# Side-chain preferences of a minibinder against archaeal TATA-box-binding protein

A phenylalanine on the β-sheet of archaeal TATA-box-binding protein marks the site where a 78-residue minibinder meets a mixture of nonpolar and charged side chains.

Target sequence: MMSGLETIVENQVFRFITPVSLDSDTIVNEAGAVRSGSFLVKQMRAPPYTILIDSANGSITVHGSTKEVLARMAVSELLLGLGLPDSGLKTEIGPVTSSCSMPHSLDLERAADALSSARMEQALDAIRIADMRHELEVLVFRNGRTVIVGAISQRIAQRAAEYWMKRFQRLRLFIEG

Starting binder: MLLDINIFKFNGKSFILALFFDDDKEEYYVILHDYDDGKSYKFNVDPETKSGVVVDEYLEDIEIPAFFVFDNIFPLFR

Computed backbone of the complex, before any changes:
Amino acid sequence: MMSGLETIVENQVFRFITPVSLDSDTIVNEAGAVRSGSFLVKQMRAPPYTILIDSANGSITVHGSTKEVLARMAVSELLLGLGLPDSGLKTEIGPVTSSCSMPHSLDLERAADALSSARMEQALDAIRIADMRHELEVLVFRNGRTVIVGAISQRIAQRAAEYWMKRFQRLRLFIEG
Amino acid sequence: MLLDINIFKFNGKSFILALFFDDDKEEYYVILHDYDDGKSYKFNVDPETKSGVVVDEYLEDIEIPAFFVFDNIFPLFR
């Protein structure tokens, strides 16, 4: 019987540190960024990345990419478009956010009672689970839609999803309709 | 009733947009959830216009540009 979950990487954050001096006014005027608090924000259309720029410390963060090479290309195009070199970038890879769907709806109230690591997230009609085994968190909505936050890789997110599916089955927390 | 979700990160923080339909009021609403601090913000939405969605004025408290939130809401109406 097919019981395996398929996790989909929704987001990964890639942070690049450039040694090149960045000028915030130039980035706003020539790269189409807008100011937001202490950061500059550039919204790309294709691919639909969001780029956050901290010009004071040379930090350029890419949201919405699932591949480092593509995120790096976006940063490189930004820098080269400003007439700046793209060499010397240091890369910091952030955690992966993934999604999947459990095979059935979950009895959230019973799950929160049965699992000491779980608590109800009332505003979302979901439970939030602290998964110390995989060093991540899992959010499970009443209809079984699931988000895995903080995994160091997709492989770990997949393992965590499978672990929790099996545990929900064993504890009979699914509502089979 | 949950209809769909969108998941994104902004400035290192994780956010969830969850689209609901309130069966009693027969209205759509969206919850923007800051996953890291646990705060949630509720927006009423209009699927017919897909534009002019009223966004809670508290978005400045979470340091997200309003246009970014809008860009993540409208794909939820498929």

All structures and binding effects here are computed and await experimental testing. Each step mutates the binder and is compared with the baseline, the best design so far.

## The third strand and the loops

Should tyrosine be adopted in place of His33, the target is predicted to be held more tightly. Both rings rest against the target's Glu121 and Leu124, but tyrosine adds hydrogen bonds to Glu121 and Arg128, which probably explain the gain. The mutation is kept.

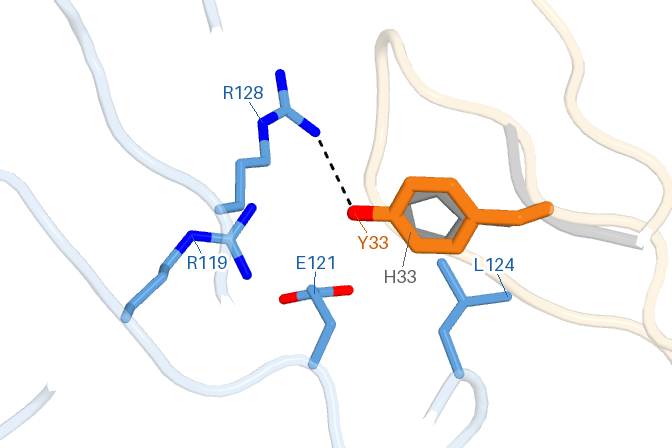
Tyrosine (orange) in place of His33 (gray), with target Glu121, Leu124 and Arg128 (blue). Only one of the repeated predictions is pictured each time, with dashes for its possible hydrogen bonds; some don't hold up in repeat predictions, and the text doesn't count them.

In this binder, tryptophan in place of Asn11 with glutamate in place of Tyr35 reduces predicted binding. Tryptophan reaches beyond target Phe39 to Leu52 and Asp54, while glutamate gives up tyrosine's packing against target Arg128, Glu137 and Leu139. Either the added bulk or a negative charge near Glu137 could be responsible. The baseline stands.

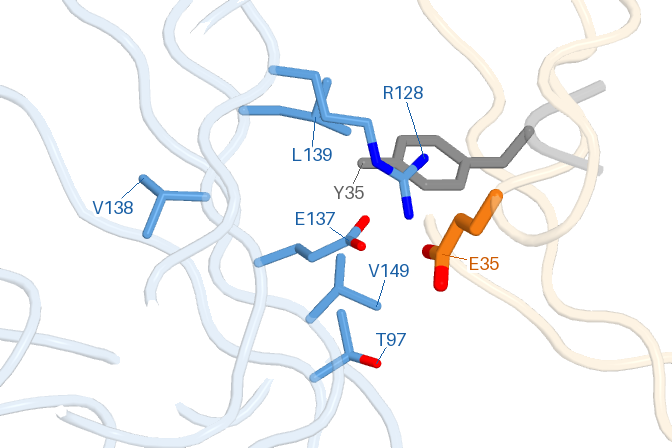
Glutamate in place of Tyr35, with target Arg128, Glu137, Leu139 and Val149.

## The first two strands and the helix

With serine in place of Lys9 and glutamate in place of Phe67, modelled binding rises above the baseline. Serine loses lysine's contact with target Val13 but hydrogen-bonds to Thr50 and the backbone of His63 and Gly64. Position 67 leaves target Val34 and only grazes Arg45. Both mutations are kept, their contributions unresolved.

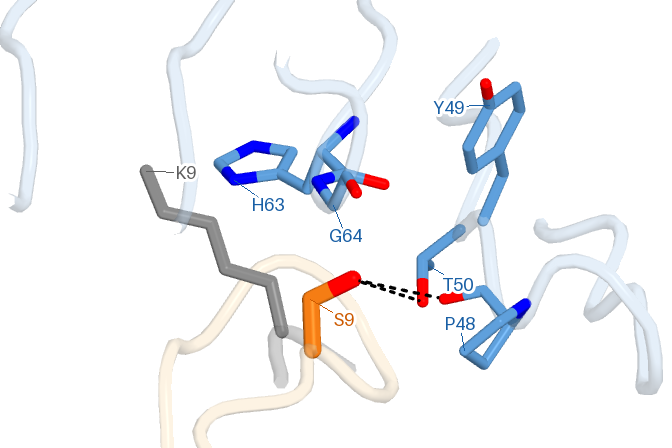
Serine in place of Lys9, the old binder overlaid on the new pose, with target Thr50, His63 and Gly64.

If the binder takes on phenylalanine in place of Ile5, its engagement is expected to be preserved. The ring retains target Phe141 and also reaches Ser99, Arg145 and Val147, suggesting room for a larger nonpolar group but little reward. Isoleucine stays.

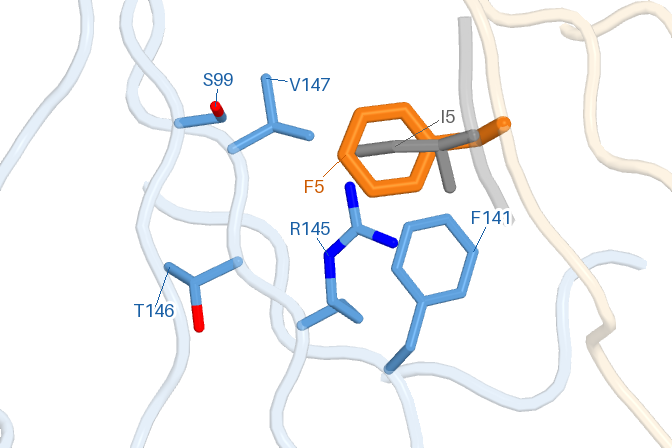
Phenylalanine in place of Ile5, with target Ser99, Phe141, Arg145 and Val147.

The variant with aspartate in place of Asn11 and tryptophan in place of Ile16 is predicted to bind far more loosely than the baseline. Beforehand, Ile16 lies against target Val147 and the binder's Asn11 only brushes the target. Tryptophan may crowd the sheet, but no reliable complex emerges to show this. Both are dropped.

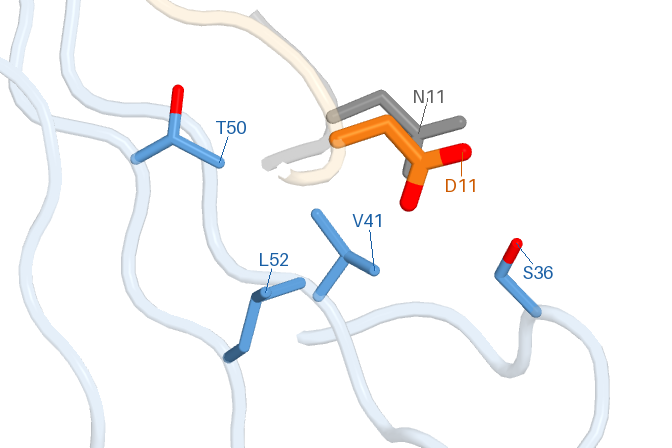
Aspartate in place of Asn11, overlaid on the earlier pose, with target Ser36, Val41, Thr50 and Leu52.

Should the binder adopt phenylalanine in place of Leu2, leucine in place of Phe20 and phenylalanine in place of Tyr33, a far weaker hold is predicted. The variant cannot be placed with confidence and is discarded. Removing the tyrosine hydroxyl forfeits its hydrogen bonds, although disturbed packing of position 2 on target Phe141, or position 20 on Leu124, may also matter.

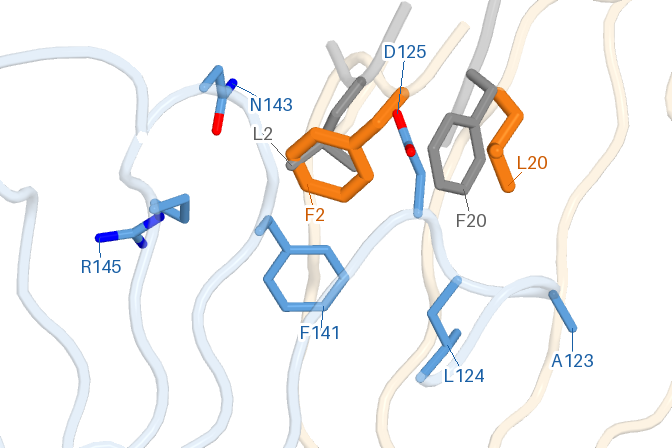
Phenylalanine in place of Leu2 and leucine in place of Phe20, with target Leu124, Phe141 and Arg145.

Together, threonine in place of Ser14, alanine in place of Tyr35 and isoleucine in place of Asp71 boost predicted binding. Position 14 trades a hydrogen bond to target Asn11 for packing on Val149, and position 71 trades a salt bridge with target Arg45 for packing on Gln43. Alanine keeps the backbone hydrogen bond to target Arg128 and the Val149 contact, so the ring appears dispensable. Elsewhere, binder Tyr33 picks up target Leu139 and binder Ser9 bonds to target Asn11, while binder Ala18 leaves Phe141. All three mutations enter the baseline.

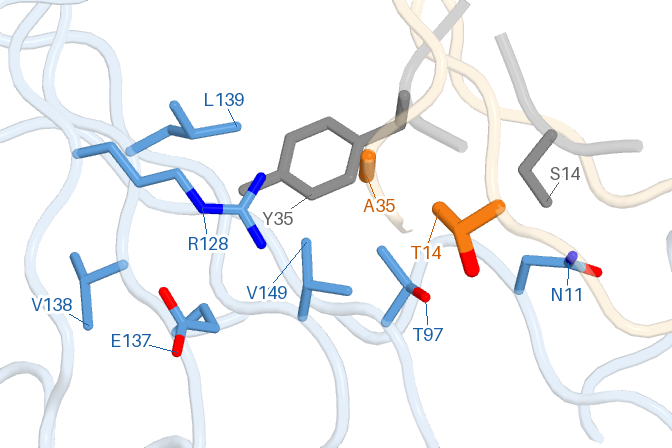
Alanine in place of Tyr35 and threonine in place of Ser14, with target Asn11, Arg128, Leu139 and Val149.

With lysine in place of Ser9 and aspartate in place of Ile71, modelled binding falls far below the baseline. Lysine touches target Asn11 but loses serine's hydrogen bond to it and the packing on His63. Aspartate finds no lasting partner, and binder Thr14 leaves target Val149. Either reversion may contribute, and neither is kept.

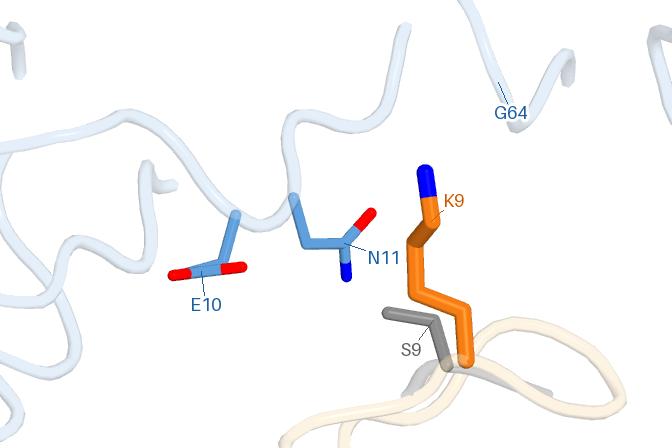
Lysine in place of Ser9, the old binder overlaid on the new pose, with target Glu10, Asn11 and Gly64.

## The first strand and its adjoining turn

If the binder takes on glutamate in place of Ile7, its engagement is expected to be impaired. Contacts with target Glu10, Thr97 and Val147 persist, but the new carboxylate sits close to Glu10, making repulsion a likely cause. Isoleucine remains.

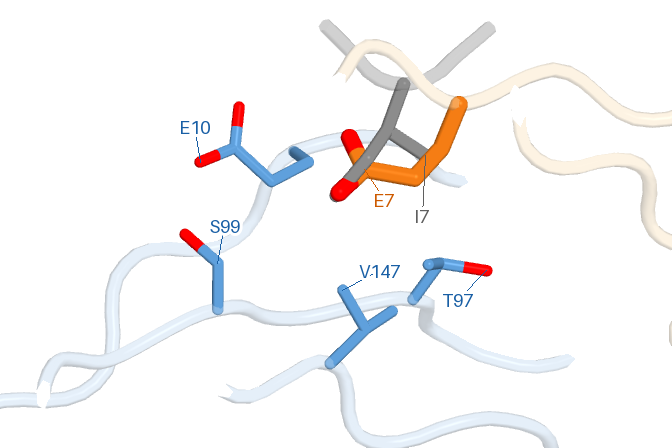
Glutamate in place of Ile7, with target Glu10, Thr97 and Val147.

The variant with arginine in place of Ile7 and glycine in place of Asn11 is predicted to bind far more loosely. It yields no dependable pose and is set aside. Although arginine complements target Glu10 in charge, it may be too long here. Glycine removes a side chain that meets target Phe39 and Leu52 and may loosen the turn.

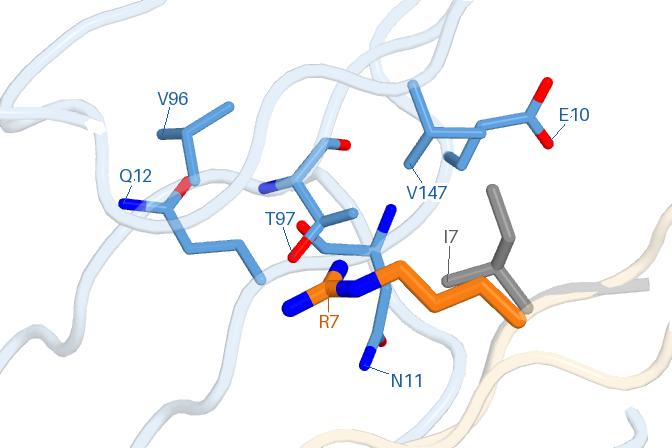
Arginine in place of Ile7, overlaid on the earlier pose, with target Glu10, Thr97 and Val147.

Should the binder adopt tyrosine in place of both Ser9 and Thr14, plus asparagine in place of Gly12, a weaker hold is predicted. Tyr9 hydrogen-bonds to target Thr97, Tyr14 adds target Pro95, and Asn12 has no stable partner. These additions may not repay the loss of serine's contacts with target Asn11 and His63. The baseline is unchanged.

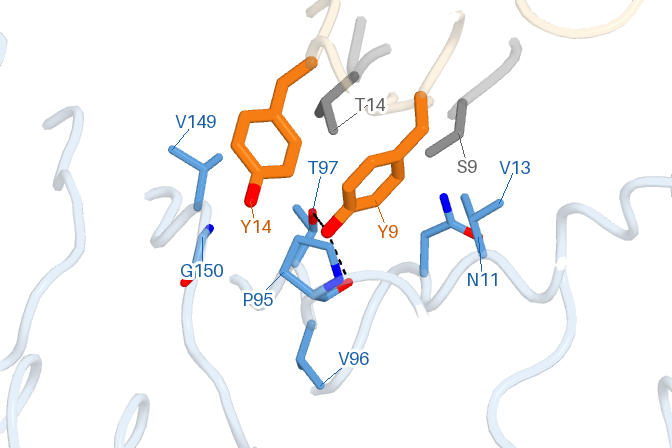
Tyrosines in place of Ser9 and Thr14, with target Asn11, Pro95, Thr97 and Val149.

In this binder, arginine in place of Ile5 with histidine in place of Phe20 reduces computed binding. Arginine gains a salt bridge to target Glu10 and a hydrogen bond to Ser99, but abandons Phe141 and approaches the like-charged Arg145. Histidine still meets target Leu124, with a more polar ring. Both positions may prefer nonpolar groups, and the step is rejected.

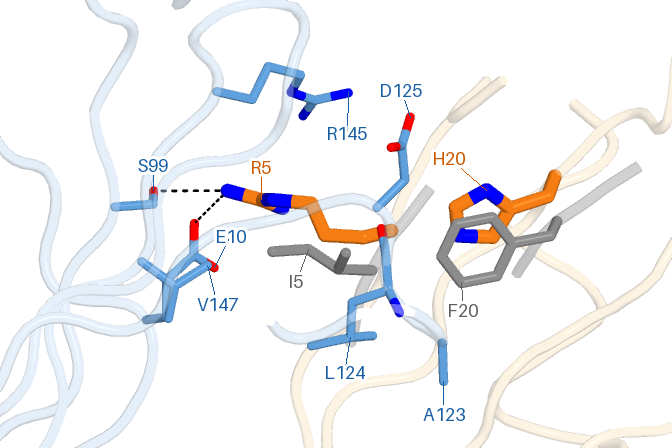
Arginine in place of Ile5 and histidine in place of Phe20, with target Glu10, Ser99, Leu124 and Arg145.

## The periphery and the central sheet

With threonine in place of Glu67 and asparagine in place of Ile71, modelled binding stays about level. Neither new residue holds a target contact, so isoleucine's packing on target Gln43 seems to matter little. The baseline is retained.

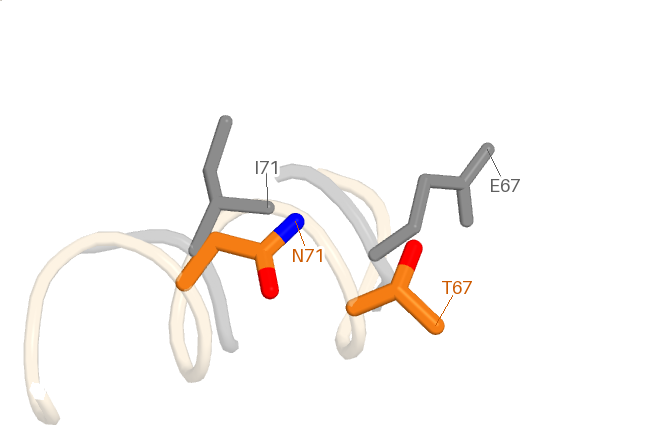
Threonine in place of Glu67 and asparagine in place of Ile71, the old binder overlaid on the new pose, with no target residue near enough to draw.

If the binder takes on valine in place of Ile7 and tyrosine in place of Leu59, its engagement is expected to be enhanced. Valine keeps target Glu10 and Thr97 and exchanges Val147 for Asn11, while position 59 has no persistent contact before or after. Binder Leu2, Ile5 and Ala18 gain target Arg145, Val147 and Phe141, respectively, as some other contacts lapse. The smaller side chain may let the sheet settle, though an indirect effect of tyrosine remains possible. Both are kept.

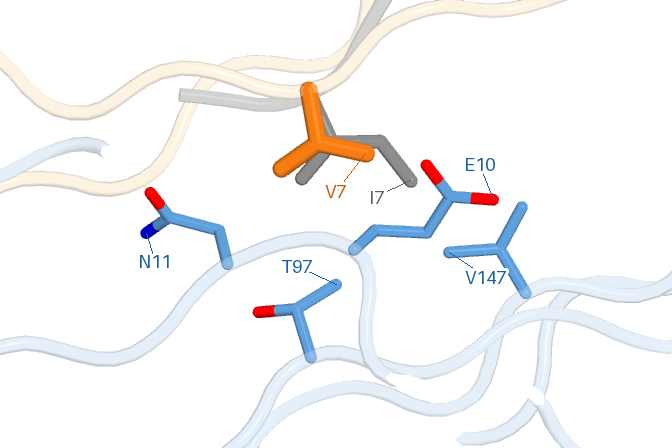
Valine in place of Ile7, with target Glu10, Asn11, Thr97 and Val147.

The variant with methionine in place of Ile5 and histidine in place of Val7 is predicted to bind far more loosely. Methionine loses target Phe141, while histidine retains valine's partners. These modest contact changes do not explain so large a drop. Neither mutation is kept.

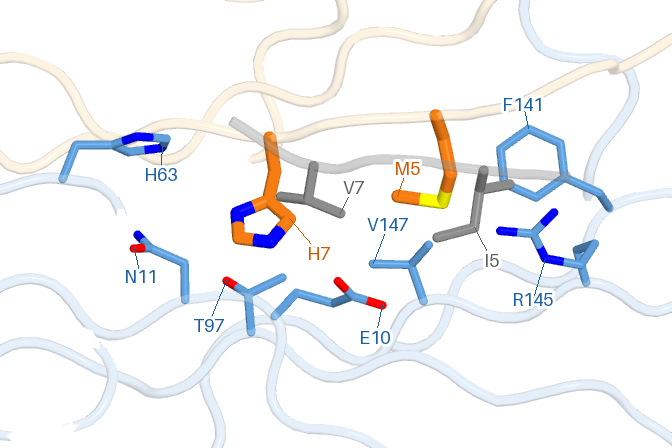
Methionine in place of Ile5 and histidine in place of Val7, with target Glu10, Thr97, Phe141 and Val147.

Should the binder adopt lysine in place of Gly38 and leucine in place of Asn72, the target is predicted to be held about as tightly. Lysine lies against target Arg128, where repulsion may offset packing. Position 72 stays without a firm partner, and binder Phe68 loses target Gln43. The baseline stands.

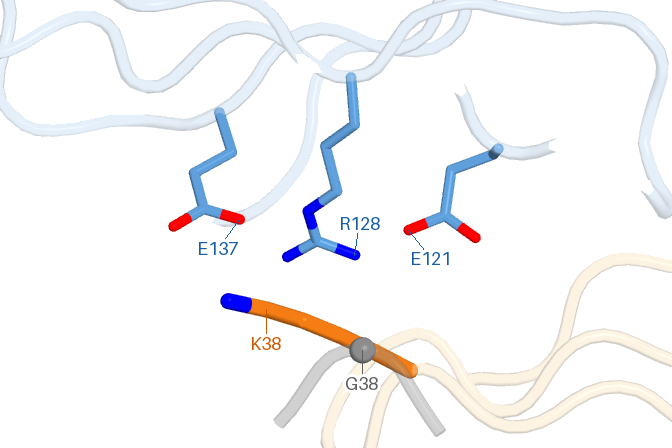
Lysine in place of Gly38, with target Glu121, Arg128 and Glu137.

## The whole interface

The best design carries Val7, Ser9, Thr14, Tyr33, Ala35, Tyr59, Glu67 and Ile71. Its interface is confidently modelled, and its predicted binding is far stronger than at the start.

Final binder: MLLDINVFSFNGKTFILALFFDDDKEEYYVILYDADDGKSYKFNVDPETKSGVVVDEYYEDIEIPAEFVFINIFPLFR

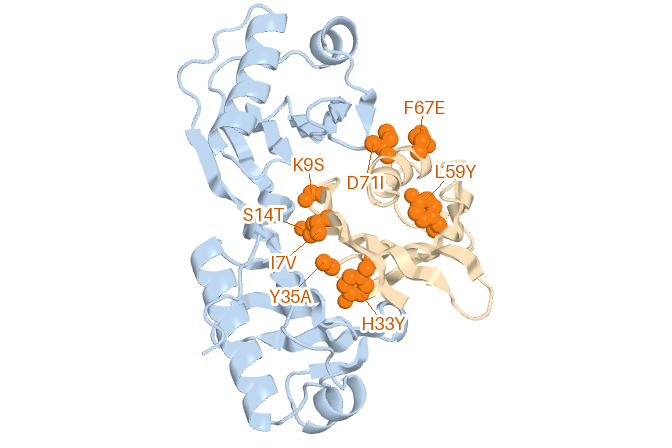
The final complex, with the target pale blue, the binder pale orange and side chains that differ from the start as orange spheres.

The predictions favor nonpolar side chains at binder positions 2, 5, 16 and 18 over target Phe141 and Val147, and at 20 and 31 against target Leu124. Polar anchors surround this packing: binder Tyr33 bonds to target Glu121 and Arg128, binder Ser9 to target Asn11 and His63, and binder Asp4 pairs with target Arg145. A small branched residue suits position 7, and alanine suffices at 35, where the backbone supplies the hydrogen bond.

They disfavor negative charge at position 7, beside target Glu10. On the less direct evidence of combined mutations, they also disfavor bulky residues at 7, 9 and 16, arginine or methionine at 5, replacement of the binder's Asn11, and loss of the Tyr33 hydroxyl.